Interviewer: The site pairs a strand edge, with exposed backbone and acidic side chains, with a largely hydrophobic helical surface. How does one binder satisfy both? The target is a HicB-like antitoxin domain-containing protein from the Microgenomates group, and the binder is a nanobody.

The target sequence is: MDTRVHSYRVIIEKESQKKGFVYVAYAPTLGISDFGKTIDEAVKNIEKAIKLFLETLIELKKPIPDPDSDEYFVTTSKVKILSSAV

The starting nanobody is: QVQLQESGGGLVQAGDSLRLSCAASGRTFYINNMGWFRQAPGKEREFVAASGIVDLIADSVKGRFTISRNNAKNTVYLQMNSLKPEDTAVYYCVAAGNLFLLYLGLPGRLVYWGQGTQVTVSS

Backbone model:
């Protein structure tokens, strides 16, 4: 039996709720998201969602998006400006 | 927190065309799937169409309805051609993290619904 790993990038952001927050996991290449109360839970949930999404595409005879590259770098740029009120 | 605003419903005659619009606002960064469900009187809400990295159309309307979107406006459109009286329903816009769950009849996650717009097709 031949099993192949399909890698897709996941971006996780904290989202405010009426009470507390959740972590939203988003897979940009697939255009799907899920969430969890912890980063670990959000990762597990989006992984399950990705598997189901790919299996559904196969069942519908739709093409599977190419896997993402492993070489991927993310950072944050912080810039000071005057108040947005101007 | 996503708000959906539908428009374009109304009363038309059989054979006419109608175009529904649904604009999403609020925090839409992770909501890339939008689509349409409809509910006829006395029936369960049913899937009509979805737009995402792939488009899905329900078999009952395939060939007559098409879905499209304008990403710059976060707006999805349902073009309904060759309308029939059985297309009479309230049409609900839906946005979700994964509309495939709803398409498969599974409980959705990160799901937002519009208020609905009435489409009435007279003979």
């Amino acid at each position: 039996m031949d099993t192949r790993v399909h890698s897709y990038r996941v971006i996780i952001e904290k989202e405010s709720q009426k009470k507390g927050f959740v972590y939203v996991a988003y897979a940009p290449t697939l255009g799907i998201s899920d969430f969890g109360k912890t980063i670990d839970e959000a990762v597990k949930n989006i992984e399950k969602a990705i598997k189901l999404f790919l299996e559904t595409l196969i069942e519908l005879k739709k093409p599977i998006p190419d896997p993402d590259s492993d070489e991927y770098f993310v950072t944050t740029s912080k810039v000071k400006i005057l108040s947005s009120a101007v | 927190q996503v708000q959906l605003q539908e428009s374009g419903g109304g009363l038309v005659q059989a054979g006419d065309s109608l175009r529904l619009s649904c604009a999403a606002s609020g925090r839409t960064f992770y909501i890339n799937n939008m689509g349409w469900f409809r509910q006829a009187p006395g029936k369960e809400r049913e899937f009509v169409a979805a737009s995402g990295i792939v488009d899905l159309i329900a078999d009952s309307v395939k060939g007559r309805f098409t879905i499209s979107r304008n990403n710059a406006k976060n707006t999805v459109y349902l073009q309904m051609n060759s309308l029939k009286p059985e297309d009479t329903a309230v049409y609900y816009c839906v946005a979700a993290g994964n509309l495939f769950l709803l398409y498969l009849g599974l409980p959705g996650r990160l799901v937002y619904w519009g208020q609905g717009t009435q489409v009435t097709v007279s003979s």

Designer: All structures and binding effects here are predicted by computation, not measured. Numbering is sequential along each chain, with no antibody scheme.

At the start, the binder's CDR1 lies against target strand residues including E13, Y26 and S33. CDR2 reaches target L30, F53 and L57, while CDR3 spans from the strand at target S33 to the helix. Each round mutates the reference, meaning the best design so far, and is judged against it.

Interviewer: What do N32R in CDR1 and V54I in CDR2 do?

Designer: They score about level with the start, which remains the reference. The arginine keeps target G31 and adds Y26, while the isoleucine keeps target L57 and adds K62. The longer reach brings no evident benefit.

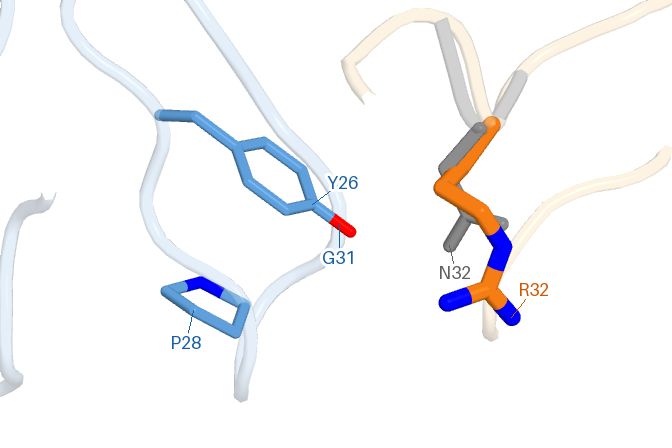
N32R near target Y26, P28 and G31, with the old side chain gray, the new one orange and target residues blue. Dashes in these pictures mark polar contacts in a single prediction; the discussion ignores those that don't recur across predictions.

Interviewer: And I53V in CDR2 with L110F in CDR3?

Designer: That pair scores above the reference, and both mutations carry forward. The smaller valine keeps target L30 but gives up F53 and P65. The phenylalanine keeps target F35 and trades S33 and D34 for V24. Elsewhere, binder L56 gains target K62, and binder R27 loses its salt bridge to target E13. These mixed changes don't single out a cause.

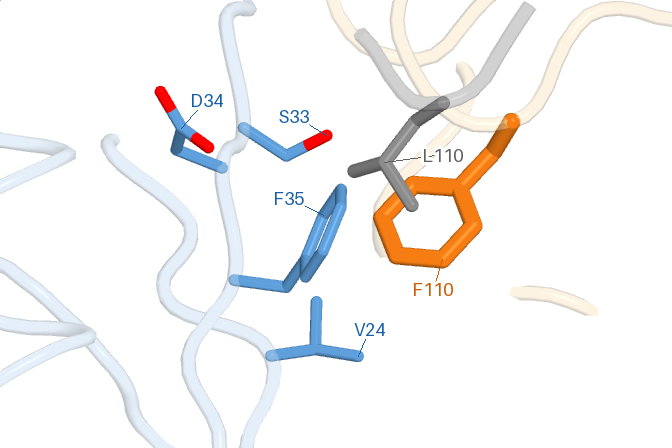
L110F beside target V24, S33, D34 and F35.

Interviewer: How do Y30R and I31L fare in CDR1?

Designer: They are far inferior by the score. Binder Y30 lies against target E15, V24 and Y26, with a hydrogen bond to E15 and a backbone one to S33. Arginine only grazes target V24 and S33. Binder position 31 has no stable contact either way, so losing the tyrosine's fit is the likelier cause.

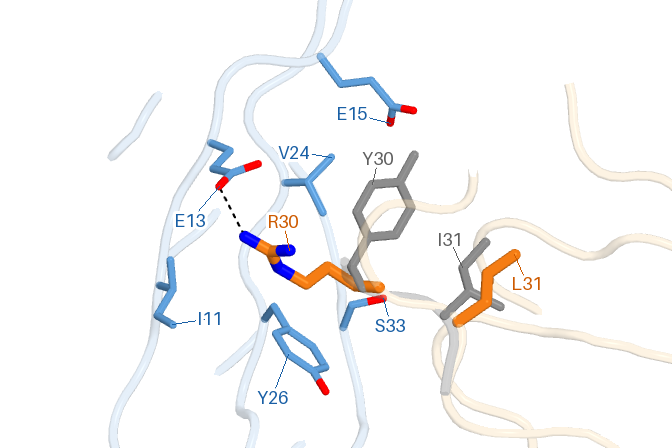
Y30R and I31L with target E13, E15, V24, Y26 and S33.

Interviewer: What about D55N in CDR2 with Y103N in CDR3?

Designer: The calculation strongly disfavors them. In the reference, binder D55 just brushes target K62, and binder Y103 rests on target L60. The variant cannot be placed reliably, so its contacts are unknown. A small amide is plausibly a poor substitute for a ring covering a leucine.

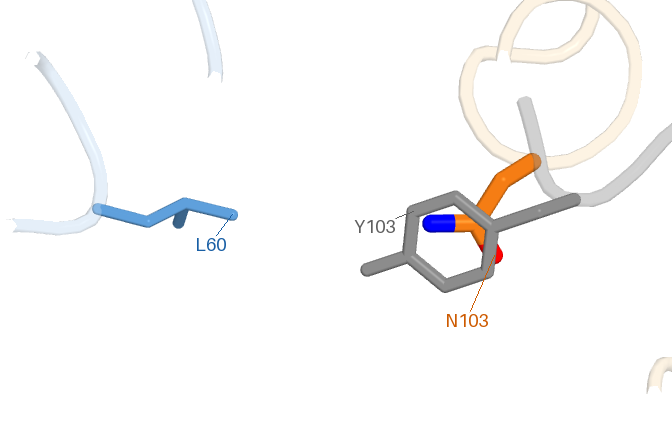
Y103N next to target L60.

Interviewer: Suppose the mutations are V53L and F110S.

Designer: The result scores below the reference. Leucine reaches target F53 and P65 instead of L30, while serine keeps target F35 but loses V24. Binder L56 and N98 also lose contacts. Serine may offer too little nonpolar surface, though either mutation could be responsible.

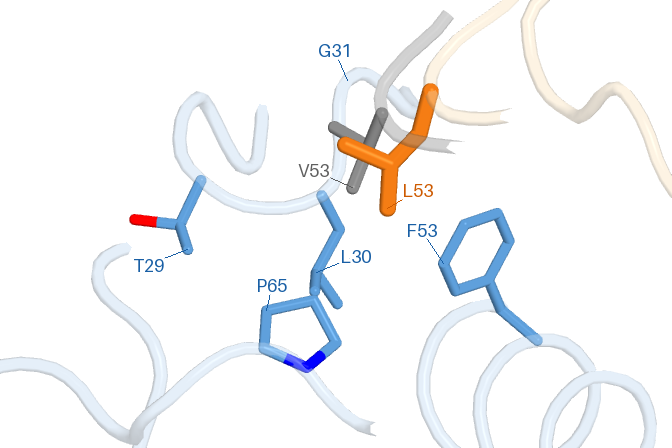
V53L among target L30, G31, F53 and P65.

Interviewer: What happens with Y30D and D55N?

Designer: They score far below the reference. No dependable bound arrangement emerges. Aspartate removes the ring lying over target V24 and Y26 and would put negative charge near target E15, a likely repulsion. D55N is also in an earlier losing pair, so it may share the blame.

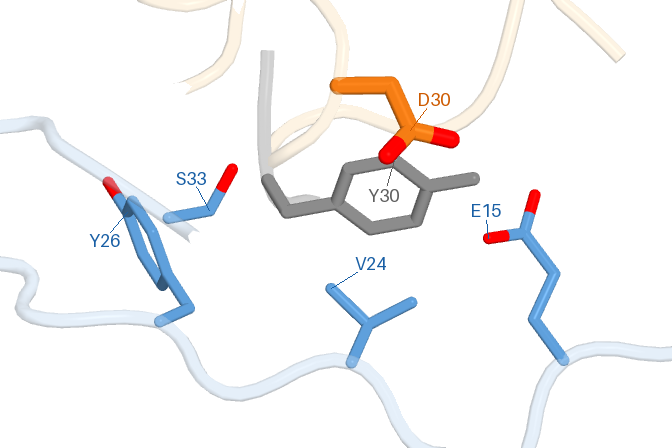
Y30D with target E15, V24, Y26 and S33.

Interviewer: And N98S with F110L, both in CDR3?

Designer: This round is heavily disfavored by the calculation. Beforehand, binder N98 touches target I32, and binder F110 touches target V24 and F35; afterward, the binder's placement is uncertain. The starting design accommodates L110, which casts more suspicion on N98S.

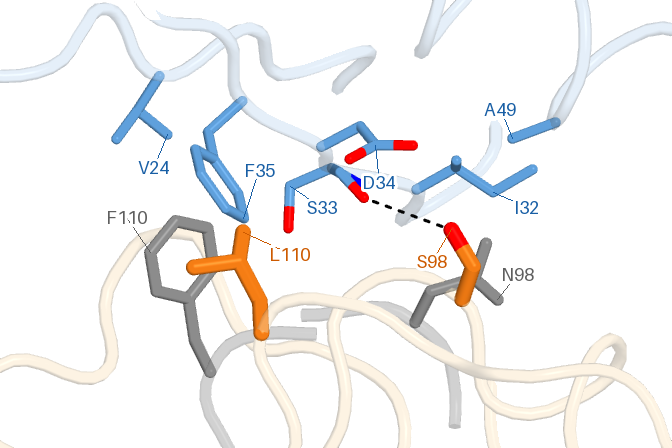
F110L and N98S with target V24, I32, S33, F35 and A49.

Interviewer: What if F110L comes with D55S?

Designer: That is inferior by the score. Serine, like aspartate, only skims target K62. Leucine returns to target S33, D34 and F35, while binder Y30 stops lying against target E15 and binder L101 gains target L52. The contacts don't reveal which mutation carries the cost.

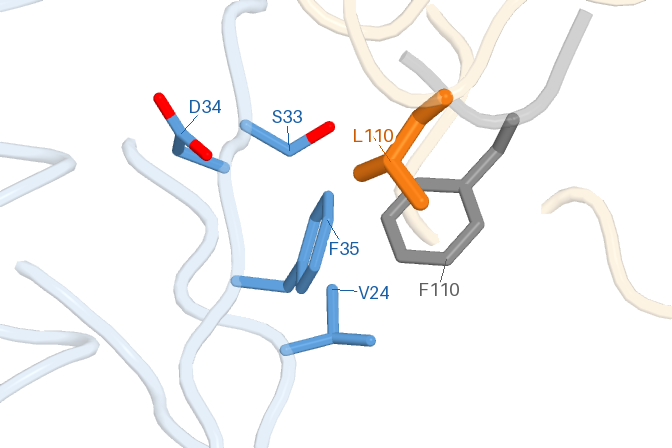
F110L against target V24, S33, D34 and F35.

Interviewer: How about F29Y in CDR1 and L99I in CDR3?

Designer: The pair is superior by the score and becomes the reference. Tyrosine preserves the ring's contacts with target E13 and Y26 and adds a hydrogen bond to E13. Neither side chain at binder position 99 holds a steady contact here. A hydroxyl suits a neighboring carboxylate, so it is the likelier contributor, although it is not tested alone.

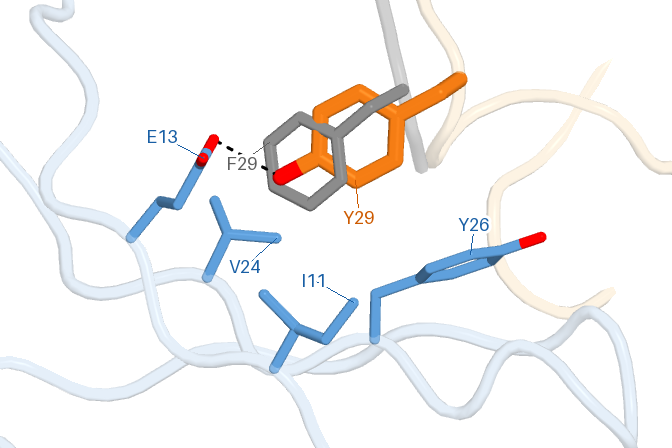
F29Y near target I11, E13, V24 and Y26.

Interviewer: What comes of N98W and L106V in CDR3?

Designer: They score far below the new reference. Binder N98 sits against target I32, and binder L106 has only glancing contact with target L52. The variant has no trustworthy placement. Tryptophan may be too bulky between strand and helix, but the earlier loss with serine suggests that small size is not sufficient either.

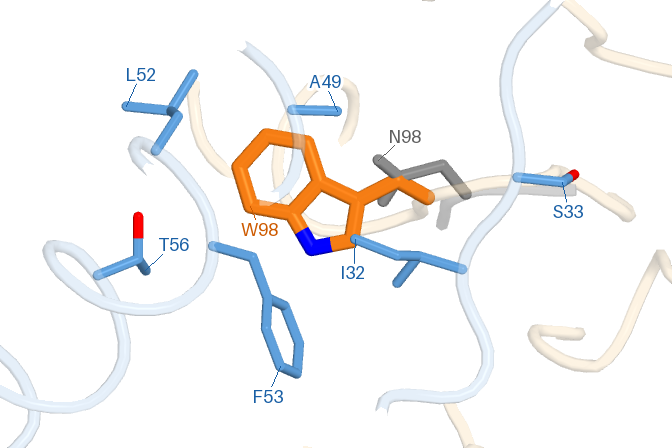
N98W amid target I32, S33, A49, L52 and F53.

Interviewer: And F100M with L101M in the same loop?

Designer: The score is essentially unchanged, so the reference stays. Binder M100 keeps target F53 and L57 and adds T56. Binder M101 meets target A49, where leucine only grazes target L52. This helical surface seems to accept a flexible hydrophobic side chain in place of a ring.

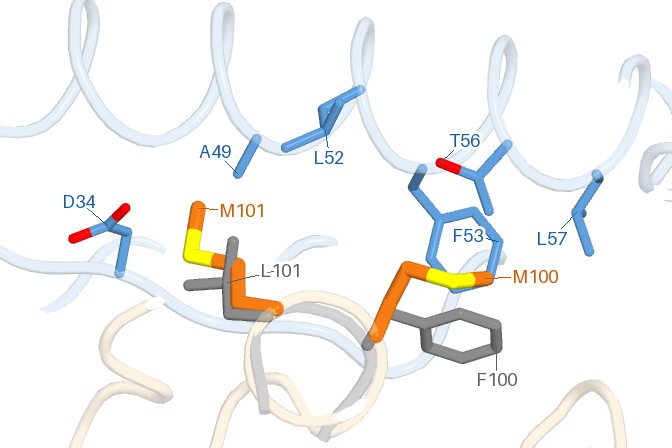
F100M and L101M with target A49, L52, F53, T56 and L57.

Interviewer: What about F100V together with F110L?

Designer: The calculation favors them, and both enter the reference. Valine keeps target F53 and exchanges L57 for L52 and T56. Leucine again lies along target S33, D34 and F35. Binder Y30, N32 and V54 gain contact with target S33, G31 and F53 respectively, though some other contacts go. Since F110L also appears in losing pairs, a reasonable inference is that the compact valine lets the loops settle differently.

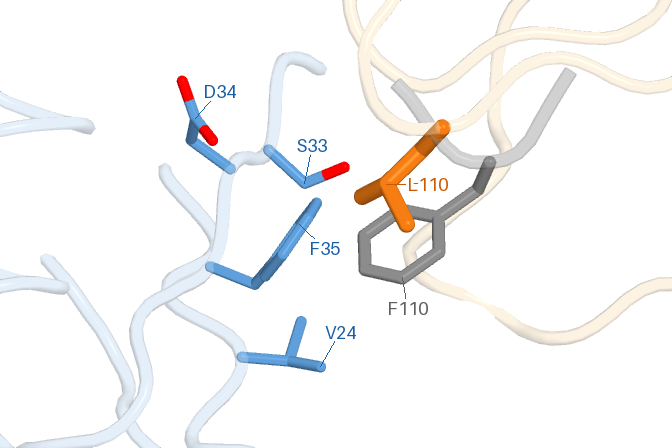
F110L alongside target V24, S33, D34 and F35.

Interviewer: Where do D55A and V100Y land?

Designer: They score below the reference. Alanine stays at the fringe of target K62. Tyrosine keeps target F53 but exchanges L52 and T56 for I32, and the contacts just gained by binder Y30, N32 and V54 disappear. That fits a preference for a compact side chain at position 100, with D55A's share unresolved.

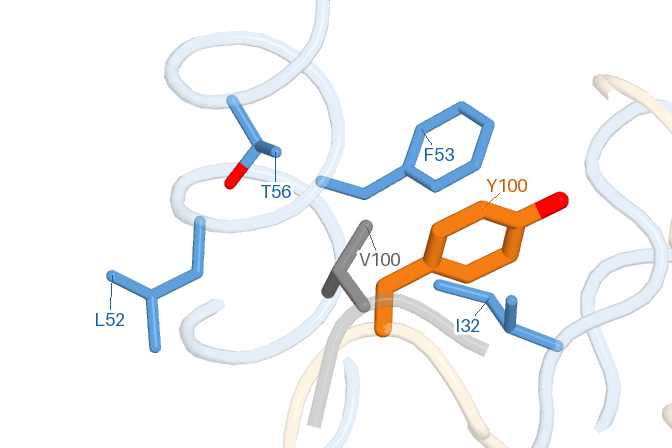
V100Y among target I32, L52, F53 and T56.

Interviewer: What do G97K and Y103S do in CDR3?

Designer: They are much inferior by the score. Binder G97 hydrogen-bonds to target S33, backbone to backbone, and binder Y103 covers target T56 and L60. The variant's position is too uncertain to interpret. Lysine might crowd the strand pairing, and serine might leave the helix uncovered.

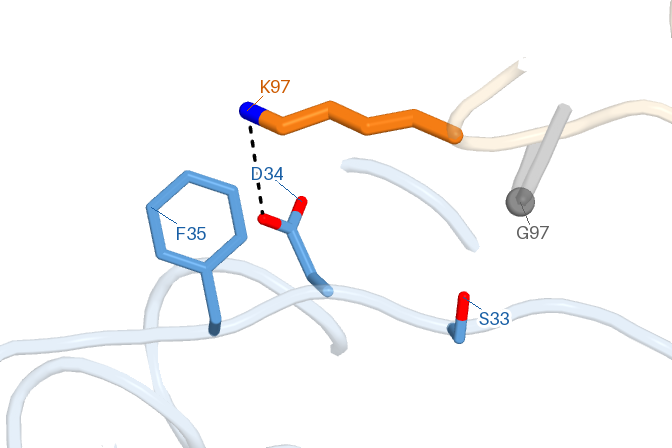
G97K beside target S33, D34 and F35.

Interviewer: And Y30F with G97E?

Designer: That combination is strongly disfavored by the calculation. Glutamate keeps the backbone bond to target S33 and presses against that residue. Phenylalanine, however, holds none of tyrosine's contacts with target E15, V24, Y26 and S33, and binder L110 loses target S33 and D34. The hydroxyl may matter, or the glutamate may displace its neighbors.

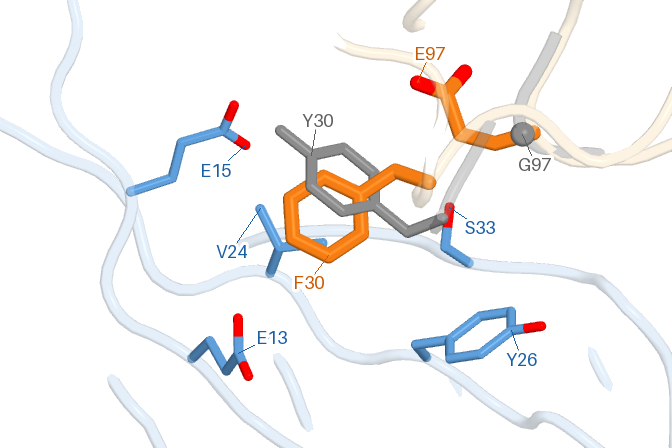
Y30F and G97E with target E15, V24, Y26 and S33.

Interviewer: How do L56E in CDR2 and R109E in CDR3 compare?

Designer: They score far below the reference. There, binder L56 leans on target K62, while binder R109 forms a salt bridge with target D34 and a hydrogen bond to the backbone of target F35. The variant yields no reliable complex. Reversing the charge beside an aspartate probably turns attraction into repulsion, though L56E may also contribute.

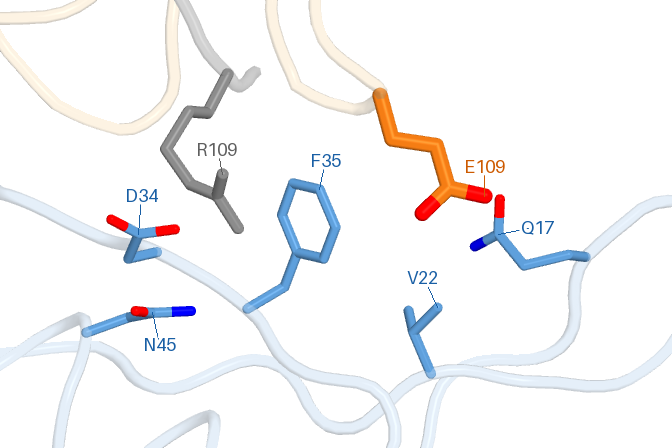
R109E, overlaid on the reference's pose, near target D34, F35 and N45.

Interviewer: What about N32H with Y103T?

Designer: By the score, they are far inferior. Histidine touches target G31 as asparagine does, but threonine loses the tyrosine's hold on target T56 and L60. Binder V54 and I99 also come away from target F53, and binder V100 from target L52. The damage centers on the helix, which points toward Y103T.

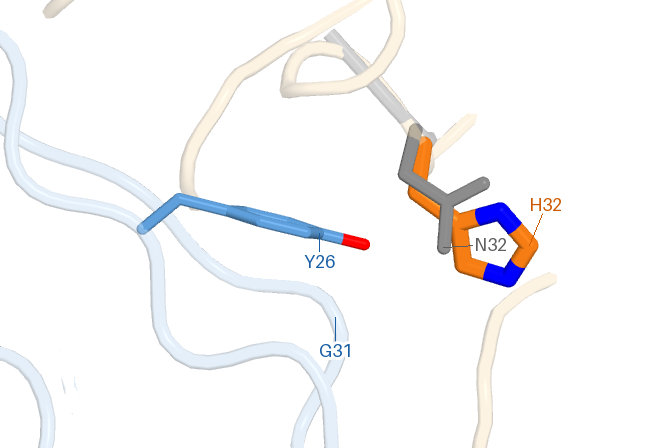
N32H next to target Y26 and G31.

Interviewer: And D55G with R109H?

Designer: The calculation disfavors the pair. Glycine gains a backbone hydrogen bond to target K62. Histidine still touches target D34 and F35 and hydrogen-bonds to D34, but the salt bridge and the bond to F35's backbone are gone. A shorter, mostly neutral side chain seems to do only part of arginine's job.

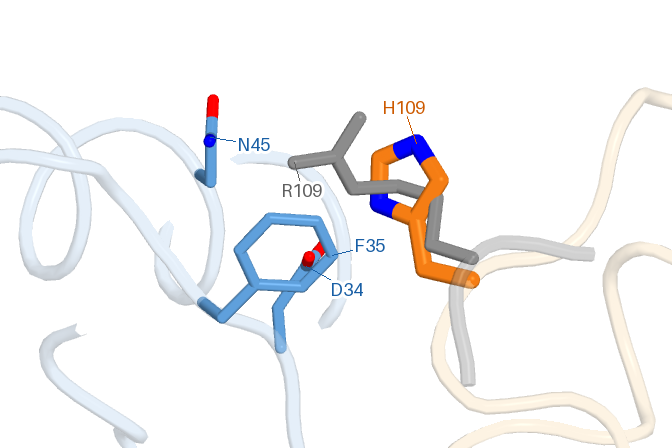
R109H with target D34, F35 and N45.

Interviewer: What is the result of N98T and Y103F?

Designer: It scores far below the reference. Threonine gains a hydrogen bond to the backbone of target S33, which asparagine only brushes. Phenylalanine keeps target L60 but loses T56, and binder R109 loses its bond to the backbone of target F35. These modest shifts don't fully explain so large a drop.

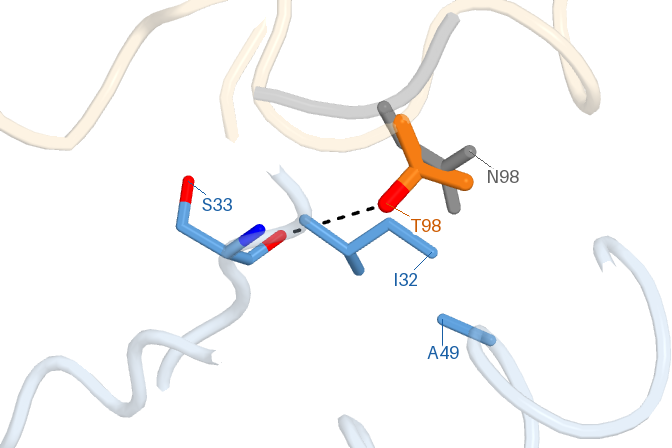
N98T near target I32, S33 and A49.

Interviewer: Which design is best overall?

Designer: The one carrying F29Y, I53V, L99I and F100V, with position 110 back at leucine. It scores far above the start, and its interface is predicted with confidence.

Its sequence is: QVQLQESGGGLVQAGDSLRLSCAASGRTYYINNMGWFRQAPGKEREFVAASGVVDLIADSVKGRFTISRNNAKNTVYLQMNSLKPEDTAVYYCVAAGNIVLLYLGLPGRLVYWGQGTQVTVSS

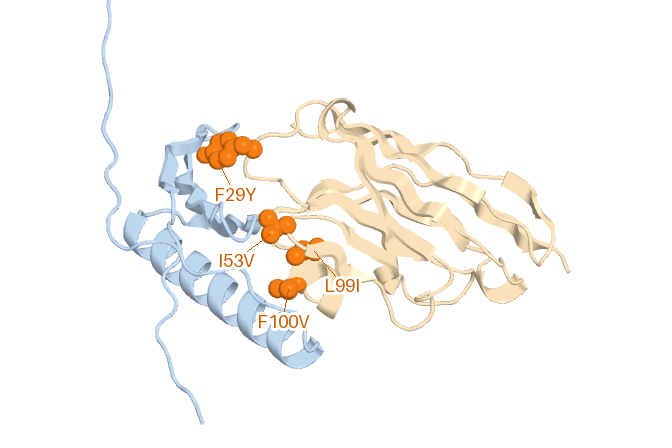
The whole final complex, with the target pale blue, the binder pale orange and side chains that differ from the start as orange spheres.

Interviewer: So what does this target want from a binder?

Designer: Along the strands, the predictions favor rings that can also hydrogen-bond: binder Y29 by target E13, and binder Y30 over target E15, V24 and Y26. They favor glycine at binder position 97, pairing with the backbone of target S33, and arginine at 109 against target D34, with hydrophobic L110 alongside. Binder N33 bonds to the backbone of target G31 but is never varied.

On the helical side, they favor compact nonpolar side chains, with binder V54, I99 and V100 around target F53, and a tyrosine at binder position 103 over target T56 and L60.

They disfavor pairs that replace binder Y30, G97, N98, Y103 or R109, even conservatively, or that bring acidic side chains toward the acidic strands. Every pair changing binder D55 also loses, despite its marginal contact. Because the mutations come in pairs, each single-position preference remains an inference.